The target was a carrier domain-containing protein from Nocardia.

Target sequence: MPHAPHRPGPRPIMITATAIADLITGLDIDLDPATLAPDLPLDQQGLDSMDITTLLIAVEKTFAVKIPTTDADETLTLNQLADHINSVHR

Starting nanobody (numbered sequentially, not by an antibody scheme): EVQLVESGGGVVQPGGSLRLSCAASGFTGPFFIMYWYRQAAGIERELIASILSDGNTDYVDSVKGRFTISRDNSENTMYLQMNSLRAEDTGLYYCAAQTVFMRRGEVEVYLYWGQGTLVTVSS

In silico complex, binder last:
Amino acid sequence: MPHAPHRPGPRPIMITATAIADLITGLDIDLDPATLAPDLPLDQQGLDSMDITTLLIAVEKTFAVKIPTTDADETLTLNQLADHINSVHR
Amino acid sequence: EVQLVESGGGVVQPGGSLRLSCAASGFTGPFFIMYWYRQAAGIERELIASILSDGNTDYVDSVKGRFTISRDNSENTMYLQMNSLRAEDTGLYYCAAQTVFMRRGEVEVYLYWGQGTLVTVSS
């Protein structure tokens, strides 16, 4: 169970590629998030398809967004994820 | 178990300064976002500042220019420097932190709260 009381998430903040990469720390992915380039496809940077799926689930749950399957292909970048999150929160 | 502990609250005169700290334990990586909230008597808890793991910040208008949020990811500690304090800044100040864990093969999102530290601005 979460330690703190359940409350609605705080006000939106502009999300960066670096912040998205830092989600990896809790996801049992054996990769240092600081090594990820924000403009390269994730699958070219040491993430396999399961890792990418796990990261997308984390993004969707963390930011309460949906990533359309047409946008969740193997060429996806951290910058594209950040752009999507920020466009939904505008 | 993740725990957040605030410290640094106290009594200060208007125009004074305080520095709050929020120390986190039980989590080995940086939280992707941390927050300061405050709650005055009879009012709902309000978000006042937030900081991402990469250092990006946001503030509500009532504290911009007076309060500065910062974090030290290597020590999993967040700070709030409060300058030019006013009587309306009086209240209980809470830190909060959000992260995601893989647990039993599932991605789970958690929001953690500290116990609060009291700030009183009075002449």

All structures and binding effects described here were computed, not measured.

The first candidate carried Y112F in the binder's CDR3, where the tyrosine had no consistent contact with the target. Following this change, predicted binding was essentially unaltered. The phenylalanine made no lasting contact either, so the hydroxyl probably mattered little. The starting nanobody remained the parent sequence, the best so far and the basis for further changes.

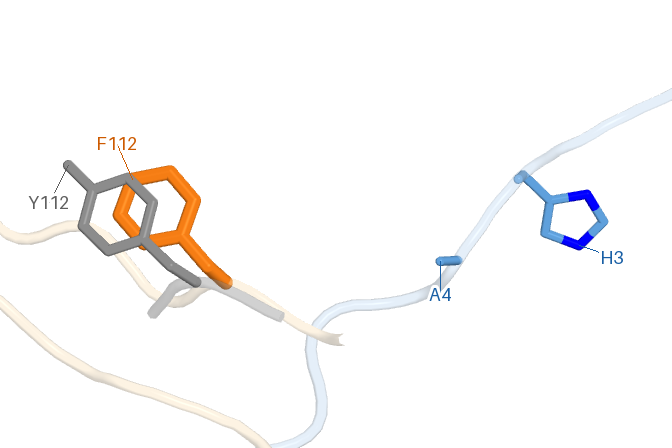
Y112F near target H3 and A4, with the old side chain gray, the new one orange and target residues blue. These views use one predicted model apiece and draw its polar contacts as dashes; some don't hold up in repeat predictions, and the text doesn't count them.

Y35A removed a CDR1 ring that had no stable contact with the target. It greatly weakened predicted binding and was dropped. No reliable pose emerged; the tyrosine may have supported the nanobody's own binding loops.

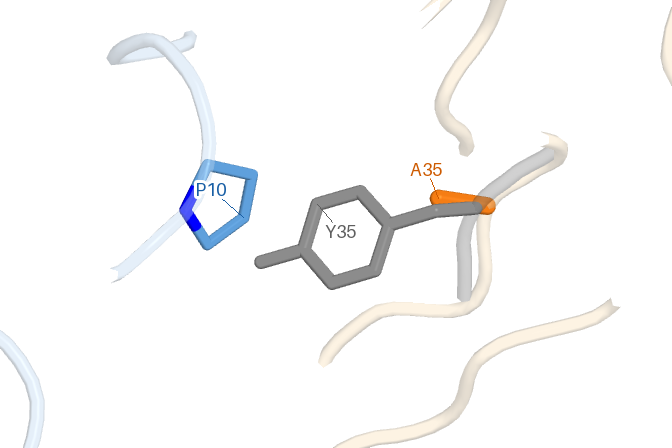
Y35A, laid onto the parent's pose, with target P10.

Consider F101L in CDR3, where the phenylalanine only grazed target G26. The change improved modelled binding and entered the parent sequence. The leucine packed against G26 and the pose shifted, bringing binder P30 against target D22 and binder E108 into a salt bridge with target K61. The smaller side chain may have let the loops settle differently.

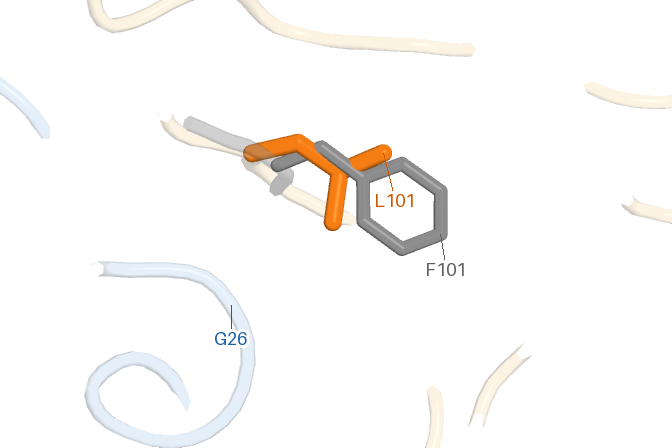
F101L with target G26.

G29Q replaced a CDR1 glycine that lightly touched target T25. The predicted effect on binding was a decrease, so glycine stayed. The glutamine only brushed target T25 and G26. In a shifted pose, binder R45 reached target P2, but binder P30 lost target D22 and binder V100 lost target L27 and A58. The loop possibly needed glycine's backbone freedom.

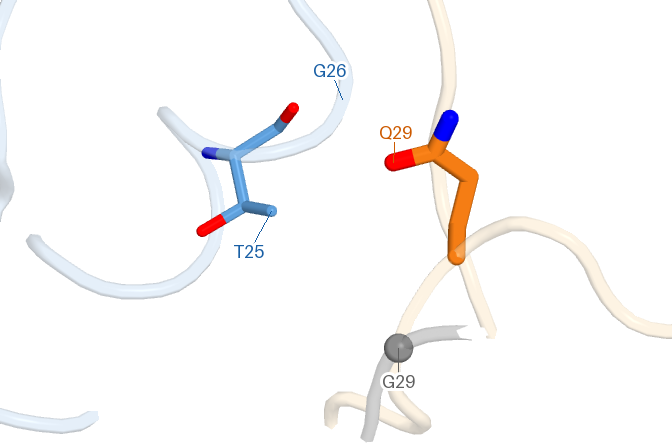
G29Q with target T25 and G26, the old binder laid onto the new pose.

F32I altered a CDR1 residue that lay against target A19, L23, T62 and F63. Following this change, predicted binding was enhanced, and it was carried forward. The isoleucine packed against target D22, L23 and F63. Binder Q98 gained a hydrogen bond to the target T62 backbone and binder V107 packed against target K61, although some contacts, including the E108 salt bridge, disappeared. A compact aliphatic group probably fitted this hydrophobic patch between helices better than a ring.

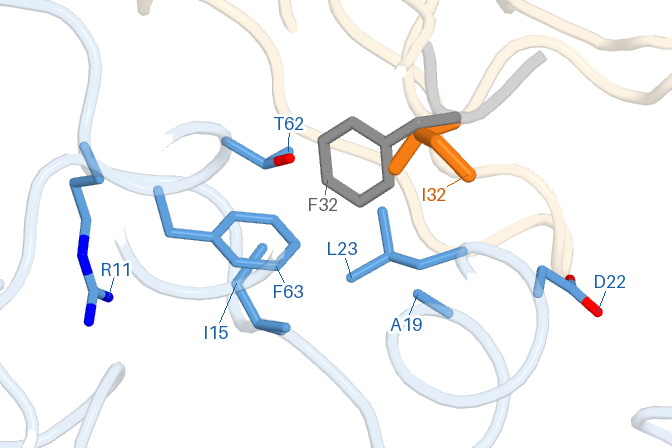
F32I with target A19, D22, L23, T62 and F63.

The next candidate combined D58S in CDR2 with L101F; the aspartate had rested on target I13, and the leucine now only skimmed target G26. The pair left predicted binding about unchanged and was not kept. The serine retained I13 and hydrogen-bonded to the target R11 backbone, while the phenylalanine skimmed G26. Since leucine had earlier outperformed phenylalanine, the serine may have offset a loss, but it was not tested alone.

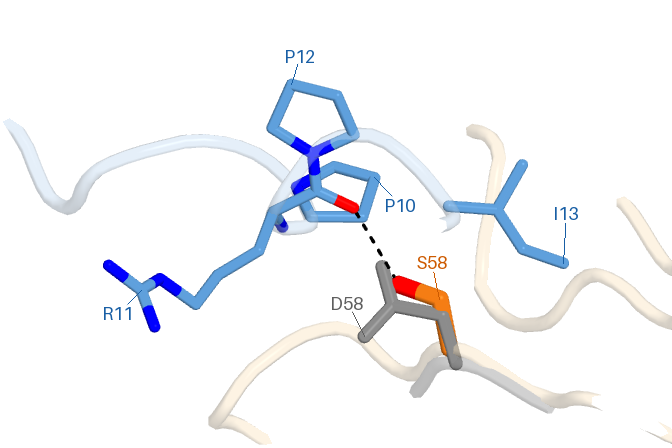
D58S with target P10, R11, P12 and I13.

Take V107S with V109N, both in CDR3. Binder V107 had packed against target L27, I57, A58 and K61, and binder V109 against K61. Together the changes sharply worsened modelled binding and were discarded. The serine kept only a backbone hydrogen bond to K61, and the asparagine scarcely reached target K61 and T62. Lost hydrophobic packing was the likely cause, though the share of each change was unresolved.

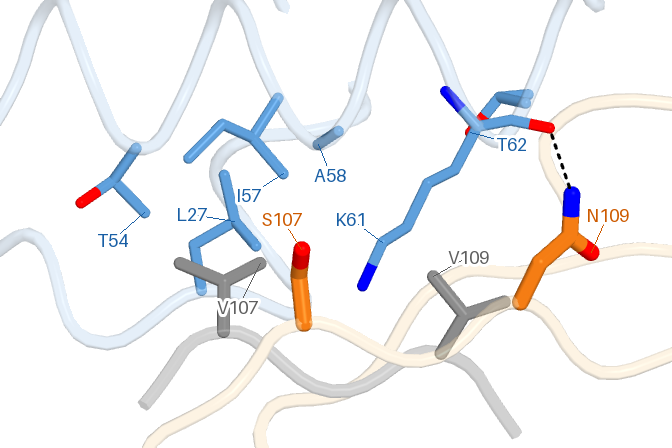
V107S and V109N with target L27, I57, A58, K61 and T62.

N56S in CDR2 came with V100A in CDR3. The asparagine had hydrogen-bonded to the target M14 backbone, and the valine had packed against target L23. The computed effect on binding was an increase, and both joined the parent sequence. The serine lightly touched target I13 and T16, and the alanine target L23, G26, L27, A58 and T62. Binder V109 gained packing with T62, while binder V107 lost its packing with target K61. A smaller residue may have let CDR3 seat more comfortably, but neither change could be credited alone.

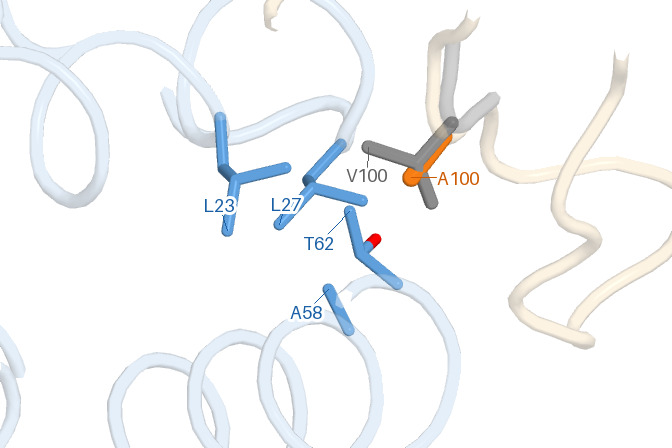
V100A with target L23, L27, A58 and T62.

D58V replaced an aspartate that by now formed a salt bridge with target R11 as well as resting on target I13. Following this change, predicted binding was greatly reduced, and the parent sequence stood. The valine packed against target P10 and I13, but the salt bridge was gone and binder S50 lost I13. Given that serine had been tolerated, this position probably needed a polar group able to engage R11.

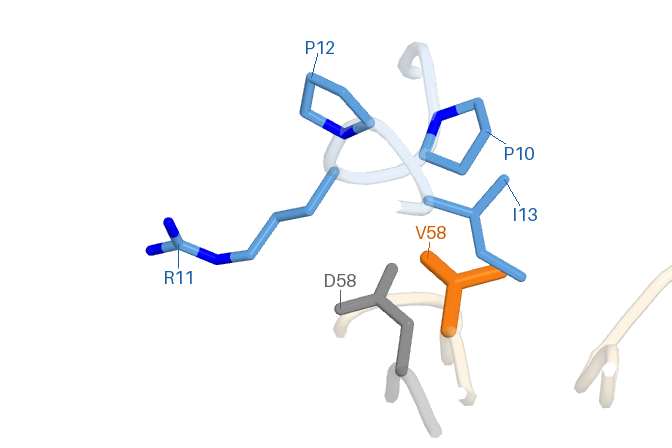
D58V with target P10, R11, P12 and I13.

I32R was paired with L101Q. The isoleucine had contacted target D22, L23 and F63, while the leucine had brushed target G26 and L27. The pair severely weakened predicted binding and was set aside. No dependable pose was found. A charge in the hydrophobic patch was a plausible cause, though the glutamine may have contributed.

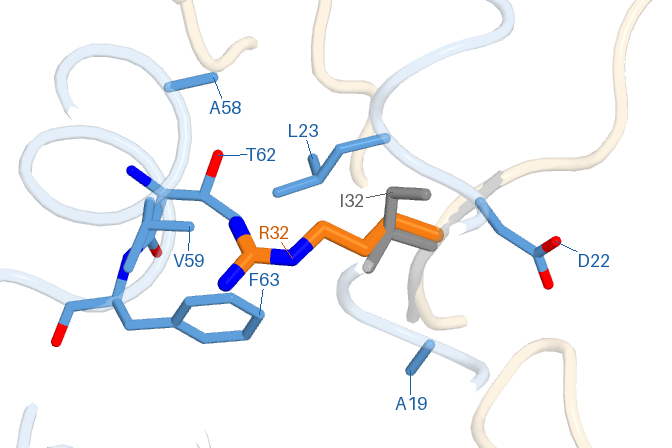
I32R, laid onto the parent's pose, with target D22, L23, T62 and F63.

Consider L111D, at a CDR3 position with no persistent target contact. It worsened modelled binding and was not retained. The aspartate also made no lasting contact, yet binder P30 lost target T25 and binder Q98 lost its bond to target T62, suggesting an indirect effect on loop shape.

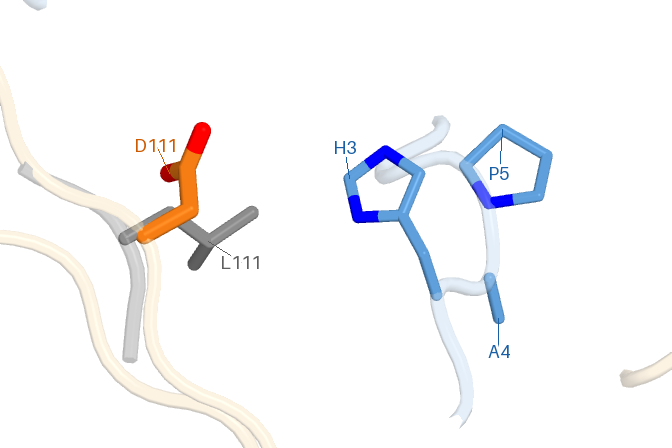
L111D with target H3, A4 and P5.

A100G removed the methyl group from a residue in light contact with target L23, G26, L27, A58 and T62. The predicted result was a large decrease in binding, so alanine stayed. The glycine grazed only L23 and G26. Alanine probably filled a small space or steadied the loop, where glycine offered too little and valine perhaps too much.

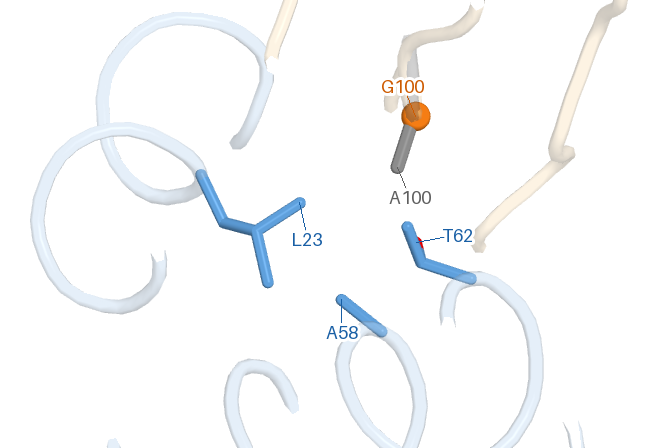
A100G with target L23, A58 and T62.

I32F was combined with Q98S in CDR3. The isoleucine had packed against target D22, L23 and F63, and the glutamine had bonded to the target T62 backbone. Following these changes, predicted binding was much reduced, and neither was kept. The phenylalanine regained its earlier contacts, the serine made no stable ones, and binder L52 lost target I15 and A19. The result agreed with the earlier preference for isoleucine, and serine was probably too short to reach T62.

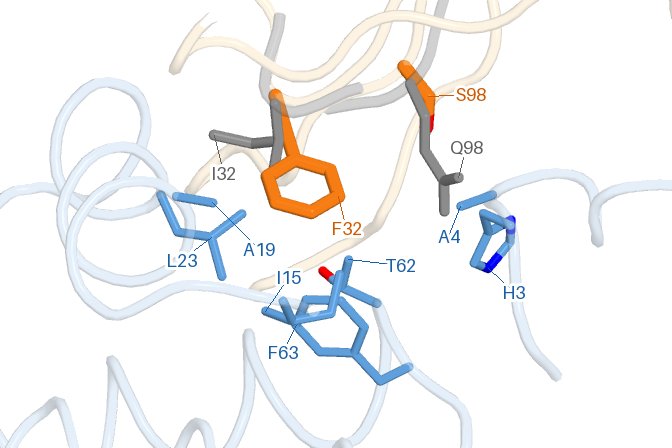
I32F and Q98S with target I15, A19, L23, T62 and F63.

T57V exchanged a hydroxyl for a methyl on a CDR2 residue that just reached target I13. It left predicted binding practically unchanged, and the parent sequence kept threonine. The valine made the same marginal contact, suggesting that polarity mattered little here.

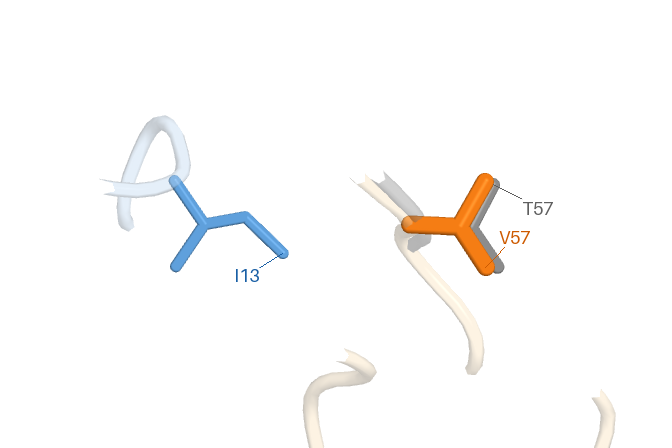
T57V with target I13.

Now take T57V together with D54N, also in CDR2. The threonine had grazed target I13, and the aspartate had hydrogen-bonded to target T16 and packed against target T16 and T18. The pair greatly worsened modelled binding and was dropped. The valine still grazed I13, while the asparagine kept T16 but lost T18. Because T57V alone was neutral, D54N was the likelier cause. A negative charge often suits the start of a helix, which was where T18 lay.

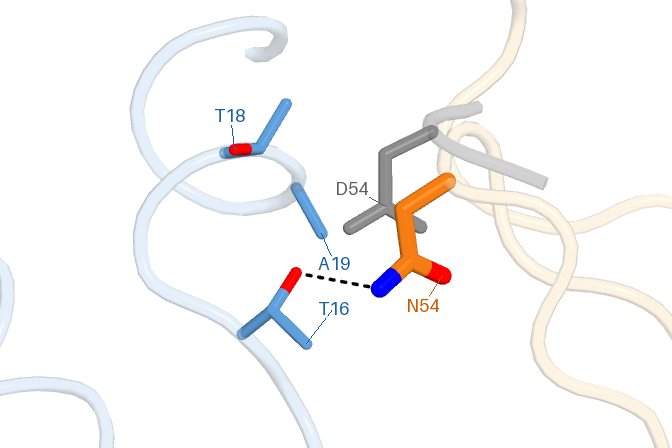
D54N with target T16, T18 and A19.

I32D put a carboxylate in place of the side chain that met target D22, L23 and F63. The computed effect was a steep decrease in binding, and isoleucine stayed. No trustworthy pose was obtained. Burying a charge beside L23 and F63 was probably costly, and D22 may have repelled it.

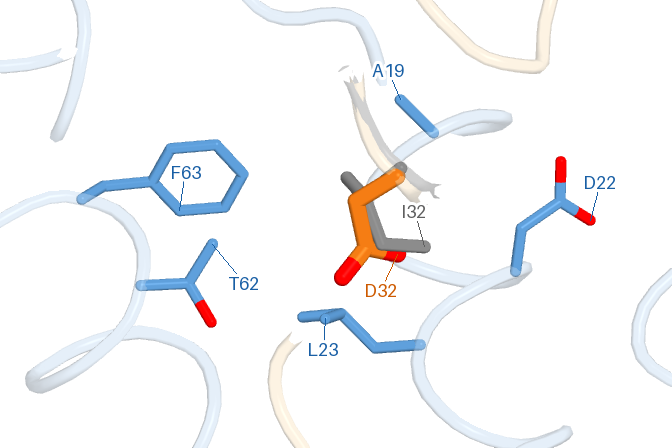
I32D, laid onto the parent's pose, with target D22, L23 and F63.

V109I added one carbon to a side chain lying against target K61 and T62. Following this change, predicted binding was strongly reduced, so valine was retained. The isoleucine packed against the same residues, and the contacts did not explain the loss.

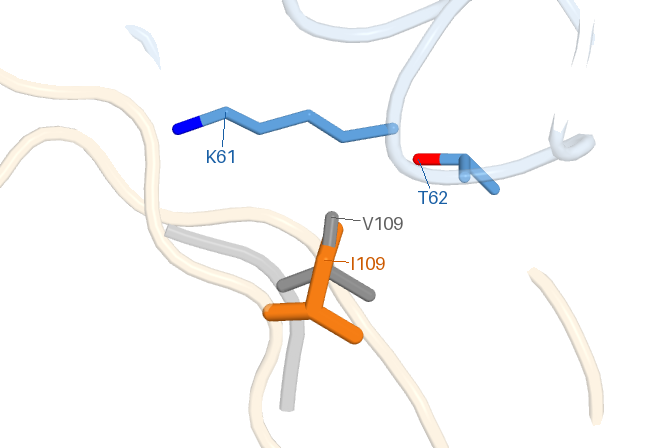
V109I with target K61 and T62.

V107M came with L111H. The valine had packed against target L27, I57 and A58 and made a backbone hydrogen bond to target K61; the leucine had no regular target partner. The pair greatly weakened predicted binding and was discarded. The methionine kept the bond but traded L27 for packing with K61, while the histidine made no stable contact. The longer side chain may have fitted poorly, although position 111 had already been sensitive on its own.

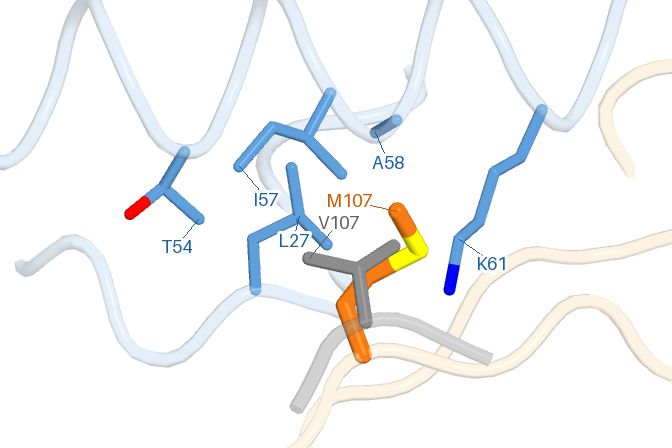
V107M with target L27, T54, I57, A58 and K61.

The best design overall carried F32I, N56S, V100A and F101L. It was predicted to bind far better than the start, with a confidently modelled interface.

Final sequence: EVQLVESGGGVVQPGGSLRLSCAASGFTGPFIIMYWYRQAAGIERELIASILSDGSTDYVDSVKGRFTISRDNSENTMYLQMNSLRAEDTGLYYCAAQTALMRRGEVEVYLYWGQGTLVTVSS

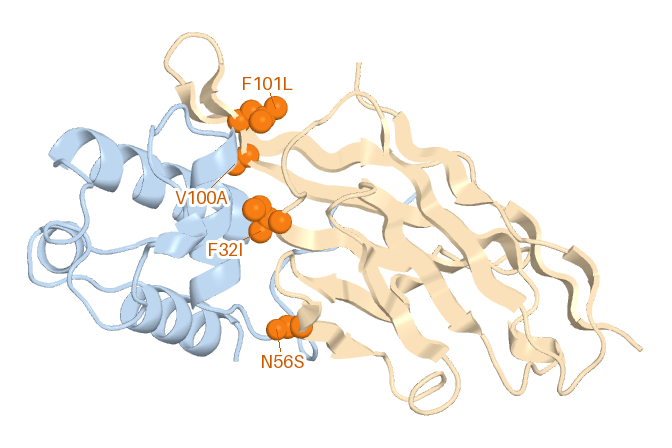
The final complex, with the target pale blue, the binder pale orange and side chains that differ from the start as orange spheres.

The predictions favored compact hydrophobic side chains against the target's helices: binder I32 on target L23 and F63, binder V107 on target L27, I57 and A58, and binder V109 on target K61 and T62. Alanine fared best at binder position 100, with a less certain preference for leucine at 101.

Around this core, the favored design placed polar groups: binder D54 at target T16, binder D58 at target R11, and binder Q98 at the target T62 backbone. Binder S53 hydrogen-bonded to target D22 and the binder M102 backbone to target G26, though neither position was varied.

The predictions disfavored a charge at binder position 32, valine at 58, glycine at 100, isoleucine at 109 and, probably, asparagine at 54. Making 107 and 109 polar together was also costly. They further favored keeping binder G29, Y35 and L111, whose replacement lowered computed binding despite little or no direct contact.